Designing a nanobody against a Nocardia puris cold shock protein

The site on this CspA family cold shock protein from Nocardia puris posed a mixed chemical problem. Aromatic and aliphatic side chains lay along its β-strands, interspersed with charged groups and flanked by loops. A binder had to cover the greasy surface without leaving buried polar groups short of partners.

Target sequence: MQAEHTLTPDTEERCGVVVWFNAETGWGIVEDGDLRAIVRRDGLDLTRLRRGTTLQTGQRIAFRVRLRGSDFEAHAVADPDRRQSE

Starting nanobody: QVQLVESGGGLVRPGGSLRLSCAASGSTSSISSMGWYRQAPGKQRELVARINSSGLAAYADSVKGRFTISRDNAKNAVYLQMNSLKPEDTAVYYCNAKELTPDMTEYWGQGTQVTVSS

Predicted structure:
Amino acid sequence: MQAEHTLTPDTEERCGVVVWFNAETGWGIVEDGDLRAIVRRDGLDLTRLRRGTTLQTGQRIAFRVRLRGSDFEAHAVADPDRRQSE
Amino acid sequence: QVQLVESGGGLVRPGGSLRLSCAASGSTSSISSMGWYRQAPGKQRELVARINSSGLAAYADSVKGRFTISRDNAKNAVYLQMNSLKPEDTAVYYCNAKELTPDMTEYWGQGTQVTVSS
């Protein structure tokens, strides 16, 4: 294991775009301005995404960021016009 | 293809402060985040703090409130301001940079010694 502690920078929801997503491997890259983050299939909120279990280049998304190991990863990924339930 | 050079380590009394610097050079356009790890004798290397290109930062619980990571995008540099230092912070501190490419390449500096002692 590369890190003994989990760092969790749970941040406010942000809007960005999918840079790419490989449906075969189940991961890709998203960005918001200078921020780039990994996105994995388990970070998709399937109740809030119209396109199912994949993302397309240029797709606009809402997401939060966490540190998972040494990687900043997007999670709670949703269509931008859908809010998370309380 | 990326070289990291740390500086700013040294000997300081408990309660004191130090500022570590790390400059990245070479093919830096793919670097997505940079961070600081530390390793004390007989212990595993541990993540101290990490910051991405947008300025979002994360910290180990043991240093929250005492350490601040920051960055200068124009200089491709990252800094660790260490306040309220304790003997437990004694370690070699390593700069790390990570590319967000399919290879997920990491780069490491040579390390700089921080010693907190009476």

All structures and effects on binding here were computed, so they are plausible estimates and not measurements. Residues are numbered sequentially along each chain, without an antibody numbering scheme.

In the starting model, binder S33 in CDR1 and R50, N52 and L56 in CDR2 gathered around target F72. From CDR3, L100 lay against target I29, R36, A37 and I38, and K98 formed a salt bridge with target D71. Each design was made from the best one so far, called the parent.

1. With R50Y and S53D, the nanobody was predicted to bind more loosely, and the parent was kept. Binder R50 had rested against target S70 and F72 and hydrogen-bonded to the S70 backbone, while binder S53 bonded to the backbone of target D34. The mutant could not be placed reliably. Tyrosine may have lacked arginine's flexible reach, or aspartate may have been repelled by D34, but the two effects could not be separated.

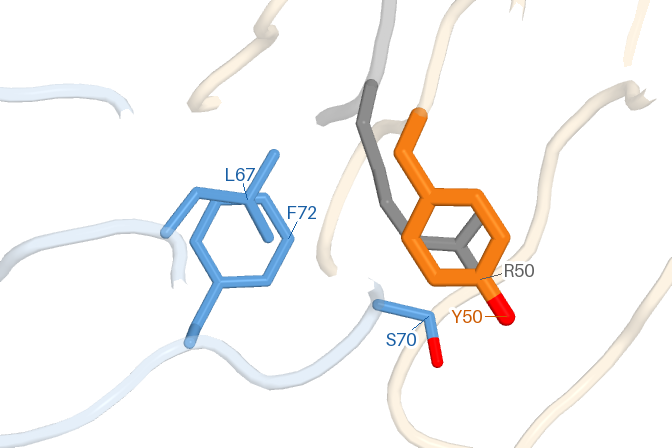
R50Y beside target L67, S70 and F72, with the old side chain gray, the new one orange and target residues blue. The close-ups each come from a single predicted structure, whose polar contacts are dashed; the text goes by what most predictions agree on, which may be fewer bonds.

2. When the binder took on S33F and N52S, the computed result was a large improvement in binding, and this design became the parent. Binder S33 had touched only target F72, whereas phenylalanine covered D71 as well. Binder position 52 still met F72 as serine, and framework L47 gained contact with target S70. A ring beside an exposed aromatic plausibly buried more nonpolar surface, though this pair alone could not assign the credit.

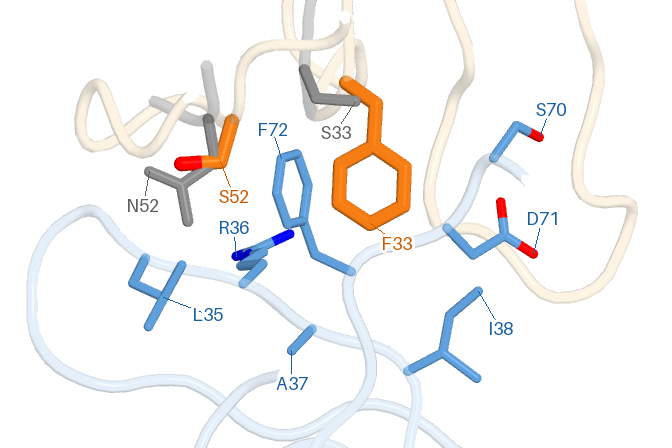
S33F and N52S among target L35, R36, I38, D71 and F72.

3. L56F was expected to weaken the complex and was dropped. In CDR2, the leucine had touched target L7, V65 and F72, while phenylalanine kept V65 and F72 but lost L7. The rigid, flat ring probably fitted this hydrophobic patch less well.

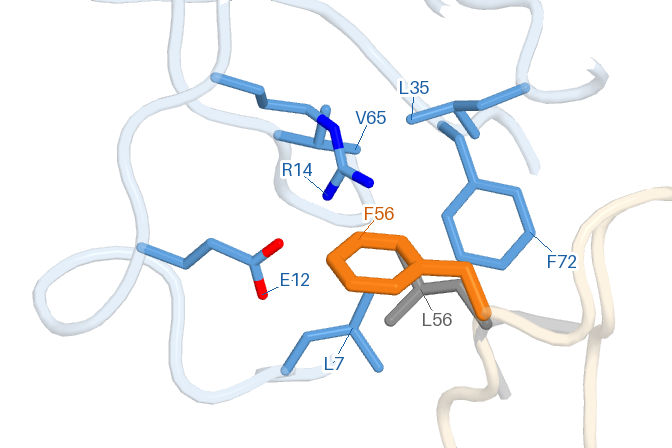
L56F near target L7, L35, V65 and F72.

4. For S54L with L56N, the model gave severely impaired binding, so the parent stayed. Binder S54 had sat against target D34 and L35, and binder L56 against target L7, V65 and F72. No dependable arrangement emerged for the mutant. A polar amide on the hydrophobic patch and a bulky leucine beside an aspartate were both possible liabilities.

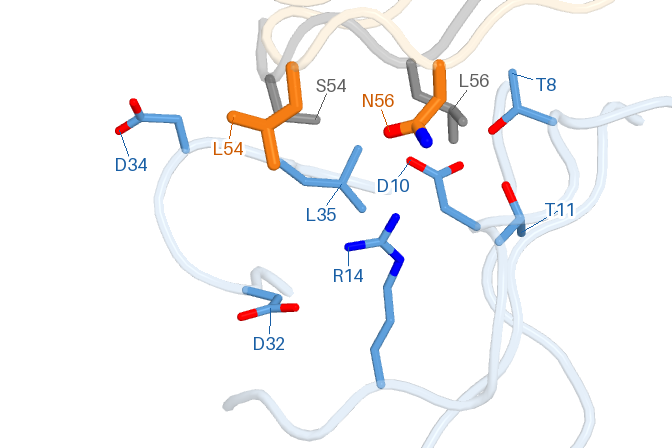
S54L and L56N with target D10, T11, R14, D34 and L35.

5. With F33T and S52N, the nanobody was predicted to bind far more loosely, and the pair was discarded. Binder T33 still touched target F72 but no longer reached D71, and position 52 stayed against F72. Binder R50 and K98 gained contacts with target S70 as L47 lost its own. The design amounted to the starting sequence with threonine at 33, which suggested that a small hydroxyl side chain could not replace the ring.

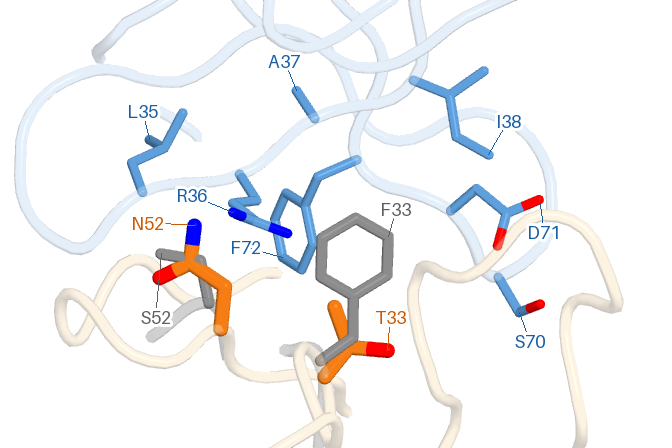
F33T and S52N facing target L35, R36, S70, D71 and F72.

6. Giving the binder S54G produced essentially no change in computed binding, and serine was retained. Glycine only grazed target D34 and L35, where the serine had rested, while binder A58 picked up target F72. Either the serine side chain contributed little or the new contact made up for it.

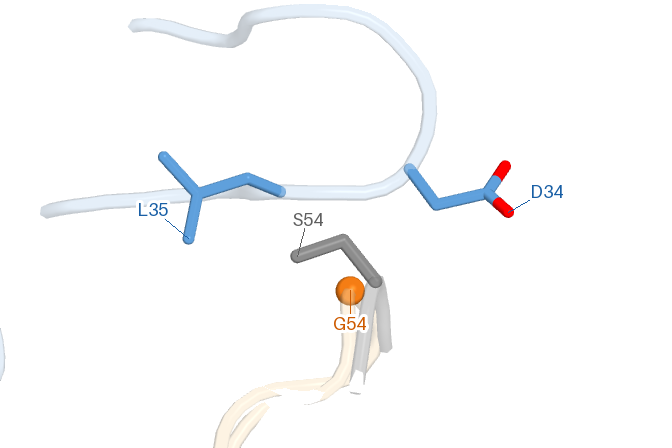
S54G next to target D34 and L35.

7. L56M was expected to leave the complex about as stable as before, and it was not carried forward. Methionine preserved leucine's contacts with target L7, V65 and F72 and added L35, while binder A58 again reached F72. The patch seemed to accept a flexible hydrophobic chain, although the extra contacts brought no evident benefit.

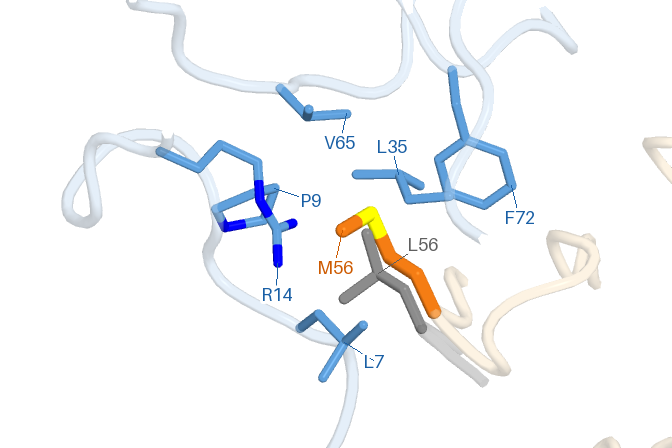
L56M among target L7, P9, L35, V65 and F72.

8. Modelling F33Y with S54T gave much poorer binding, and neither was kept. Binder Y33 retained target D71 and F72 and added a hydrogen bond to the F72 backbone, while T54, like serine, lay against target D34 and L35. Binder L100 gained a backbone hydrogen bond to target R36 but lost I38. These contacts did not explain so large a fall.

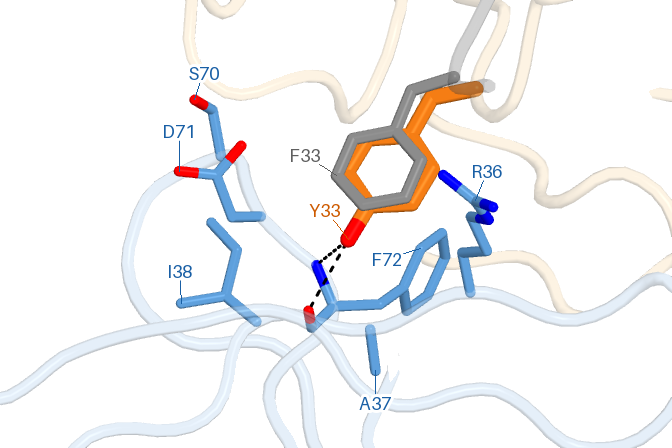
F33Y beside target I38, S70, D71 and F72.

9. With R50H alone, the predicted grip on the target was far looser, and the parent stood. The binder's arginine had lain along target L67 and F72 while hydrogen-bonding to the S70 backbone. The histidine design yielded no trustworthy binding geometry. Its shorter, mostly neutral side chain probably could not do both jobs, a reading that also fitted tyrosine in design 1.

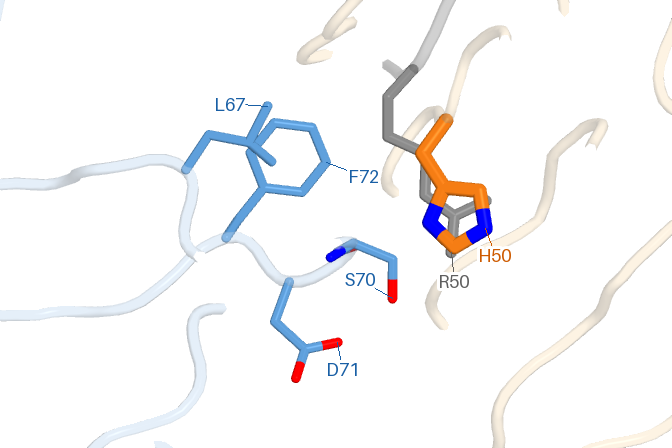
R50H with target L67, S70, D71 and F72.

10. When the binder took on S32V and I51P, the result was a large loss of predicted binding, and both were rejected. Binder S32 had only brushed target R36, as I51 had target F72, and the mutant's placement was uncertain. Such marginal contacts explained little. Proline may have distorted the strand leading into CDR2, though valine could not be cleared.

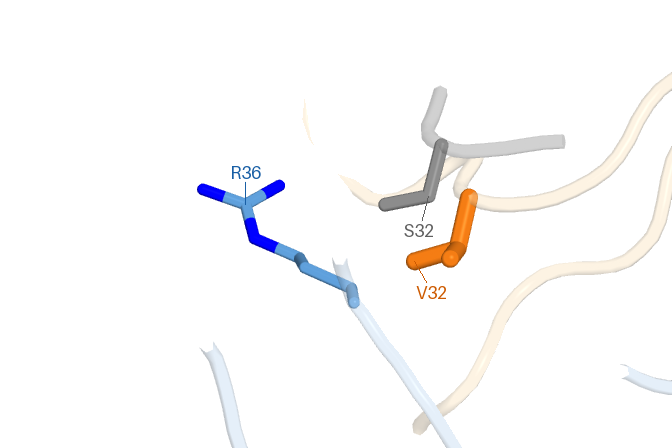
S32V beside target R36.

11. Y59G was expected to leave the strength of the complex roughly unchanged, so the parent remained. At the end of CDR2, the tyrosine had only skimmed target E4 and H5, and glycine made no consistent contact. The ring appeared dispensable in this parent.

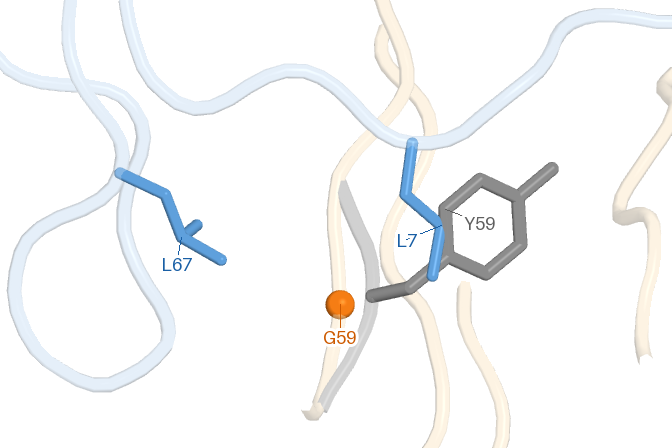
Y59G near target L7 and L67, with the old binder laid onto the new pose.

12. For S52N alone, the model gave improved binding, and this design became the parent. Binder S52 had touched only target F72, while asparagine also reached L35 and hydrogen-bonded to the R36 backbone. Its longer amide apparently suited the exposed backbone of that strand. Because this restored the starting residue, S33F was now the only difference from the start. That credited the gain in design 2 to phenylalanine and pointed to F33T for the loss in design 5.

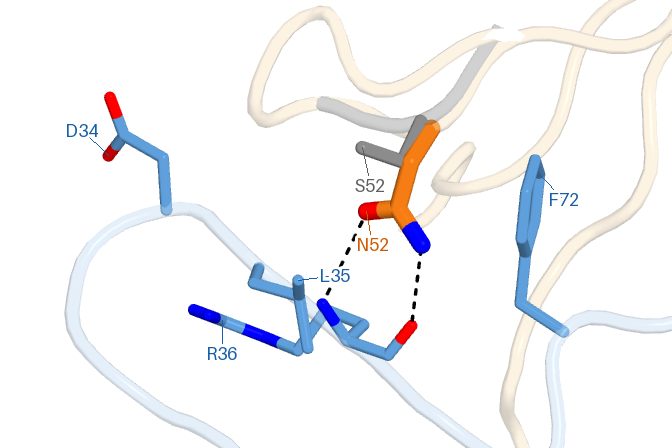
S52N among target D34, L35, R36 and F72.

13. With S53T, the nanobody was predicted to bind much like the parent, and the mutation was not adopted. Both serine and threonine hydrogen-bonded to the backbone of target D34. The added methyl group seemed to be tolerated without finding anything useful to do.

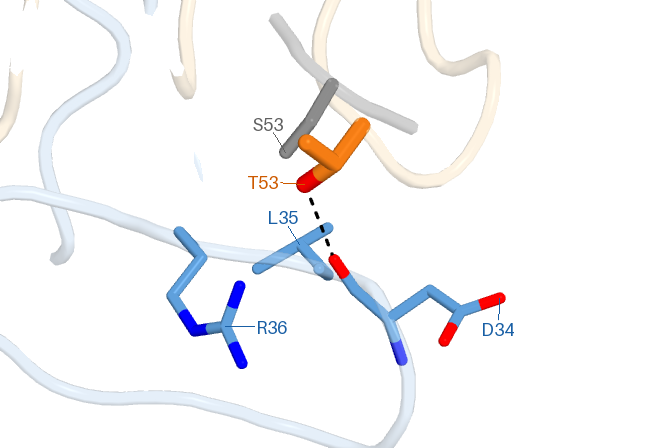
S53T alongside target D34, L35 and R36.

14. Introducing L56I and Y59M brought a large loss of computed binding, and the parent was kept. Binder L56 had touched target P9 and F72, but isoleucine held only F72. Binder Y59 had by now settled against target L7, which methionine scarcely reached. Binder N52 also lost its bond to target R36 and S54 its contact with target D34, although L100 gained target A37. Branching close to the backbone at 56 may have shifted CDR2, but neither mutation was tested alone.

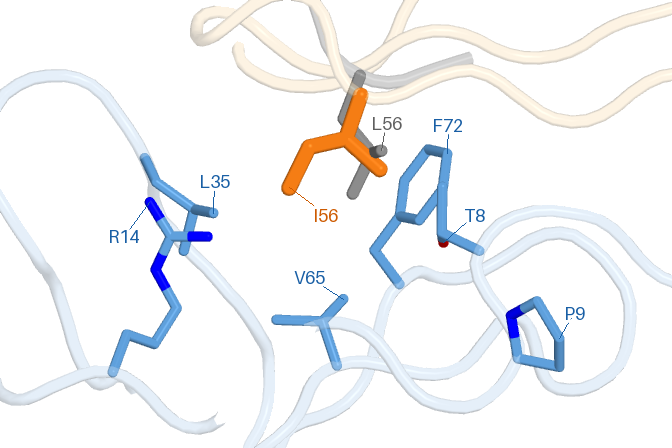
L56I near target P9, L35, V65 and F72.

15. F33M was expected to weaken the complex greatly and was discarded. The binder's phenylalanine had spanned target I38, D71 and F72, and methionine lost I38. Nearby, binder N52 lost both target L35 and its hydrogen bond to the R36 backbone. Hydrophobicity alone seemed insufficient here, perhaps because the ring's shape also held the neighbouring contacts in register.

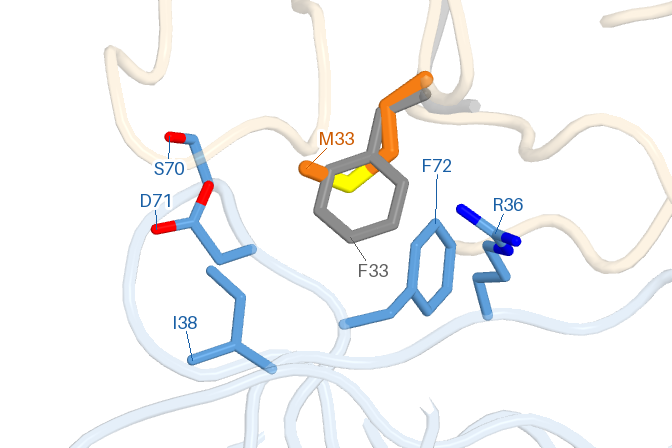
F33M facing target R36, I38, D71 and F72.

16. Modelling Y59L with M104L gave better binding, and both passed into the new parent. Binder L59 only grazed target L7, on which tyrosine had rested. In CDR3, L104 kept methionine's contact with target W27 but gave up I38. The thinner contacts did not account for the gain, and neither mutation could be credited separately.

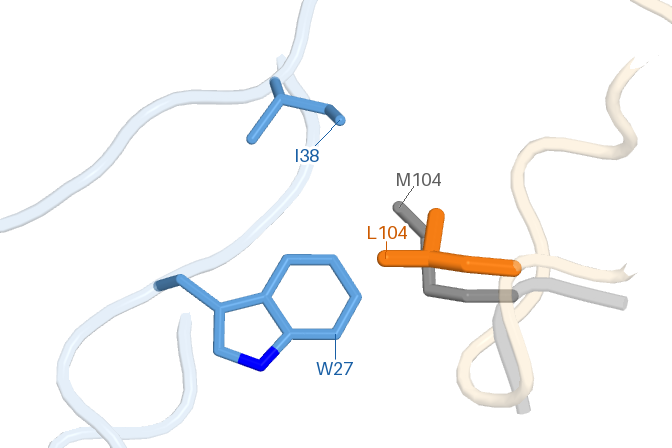
M104L beside target W27 and I38.

17. With L100V and P102R in CDR3, predicted binding was about the same, and the parent stayed. Binder V100 kept target I29 and R36, lost I38 and made a backbone hydrogen bond to R36, while binder L104 picked up I38. Arginine at 102 lay against target W20, as proline had. The loop seemed able to redistribute its contacts, although opposing effects might have cancelled.

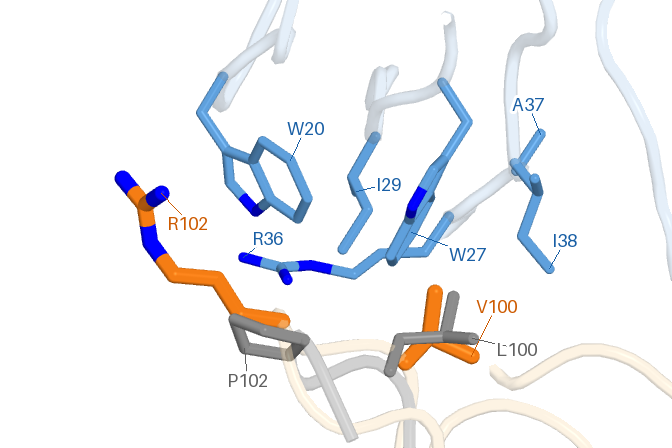
L100V and P102R with target W20, W27, I29, R36 and I38.

The best overall was design 16, which differed from the start by S33F, Y59L and M104L. It was predicted to bind far better than the starting nanobody, and its interface was modelled with confidence.

Final sequence: QVQLVESGGGLVRPGGSLRLSCAASGSTSSISFMGWYRQAPGKQRELVARINSSGLAALADSVKGRFTISRDNAKNAVYLQMNSLKPEDTAVYYCNAKELTPDLTEYWGQGTQVTVSS

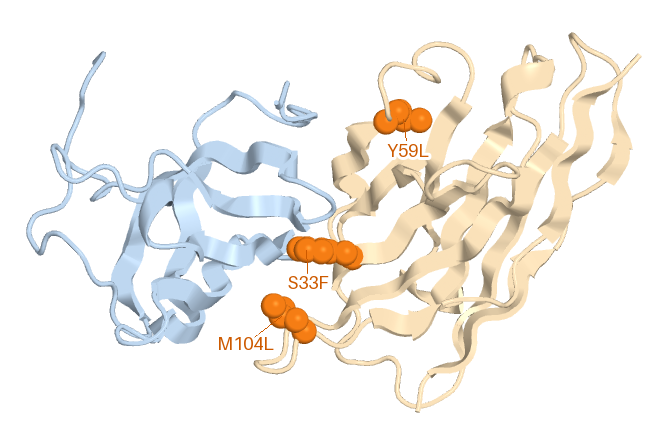
The whole final complex, with the target pale blue, the binder pale orange and the side chains changed by S33F, Y59L and M104L as orange spheres.

The predictions favored a binder that enclosed target F72 and hydrogen-bonded to the backbone around it. On the binder, that meant phenylalanine at 33 to span target I38, D71 and F72, arginine at 50 to reach the backbone of target S70, and asparagine at 52 to reach that of target R36. Serine or threonine served at 53, and leucine or methionine at 56. Leucines at 59 and 104 were favored as a pair. CDR3 covered target W20, W27, I29 and I38 with nonpolar side chains and allowed some variation, while its K98 salt bridge to target D71 was never tested by mutation.

The predictions argued against threonine or methionine at binder position 33, histidine at 50 and phenylalanine at 56. Tyrosine at 33 or 50, proline at 51, aspartate at 53, larger residues at 54, and asparagine or isoleucine at 56 were also suspect, though each appeared only in a pair. Side-chain shape around target F72 seemed to matter more than simply adding contacts.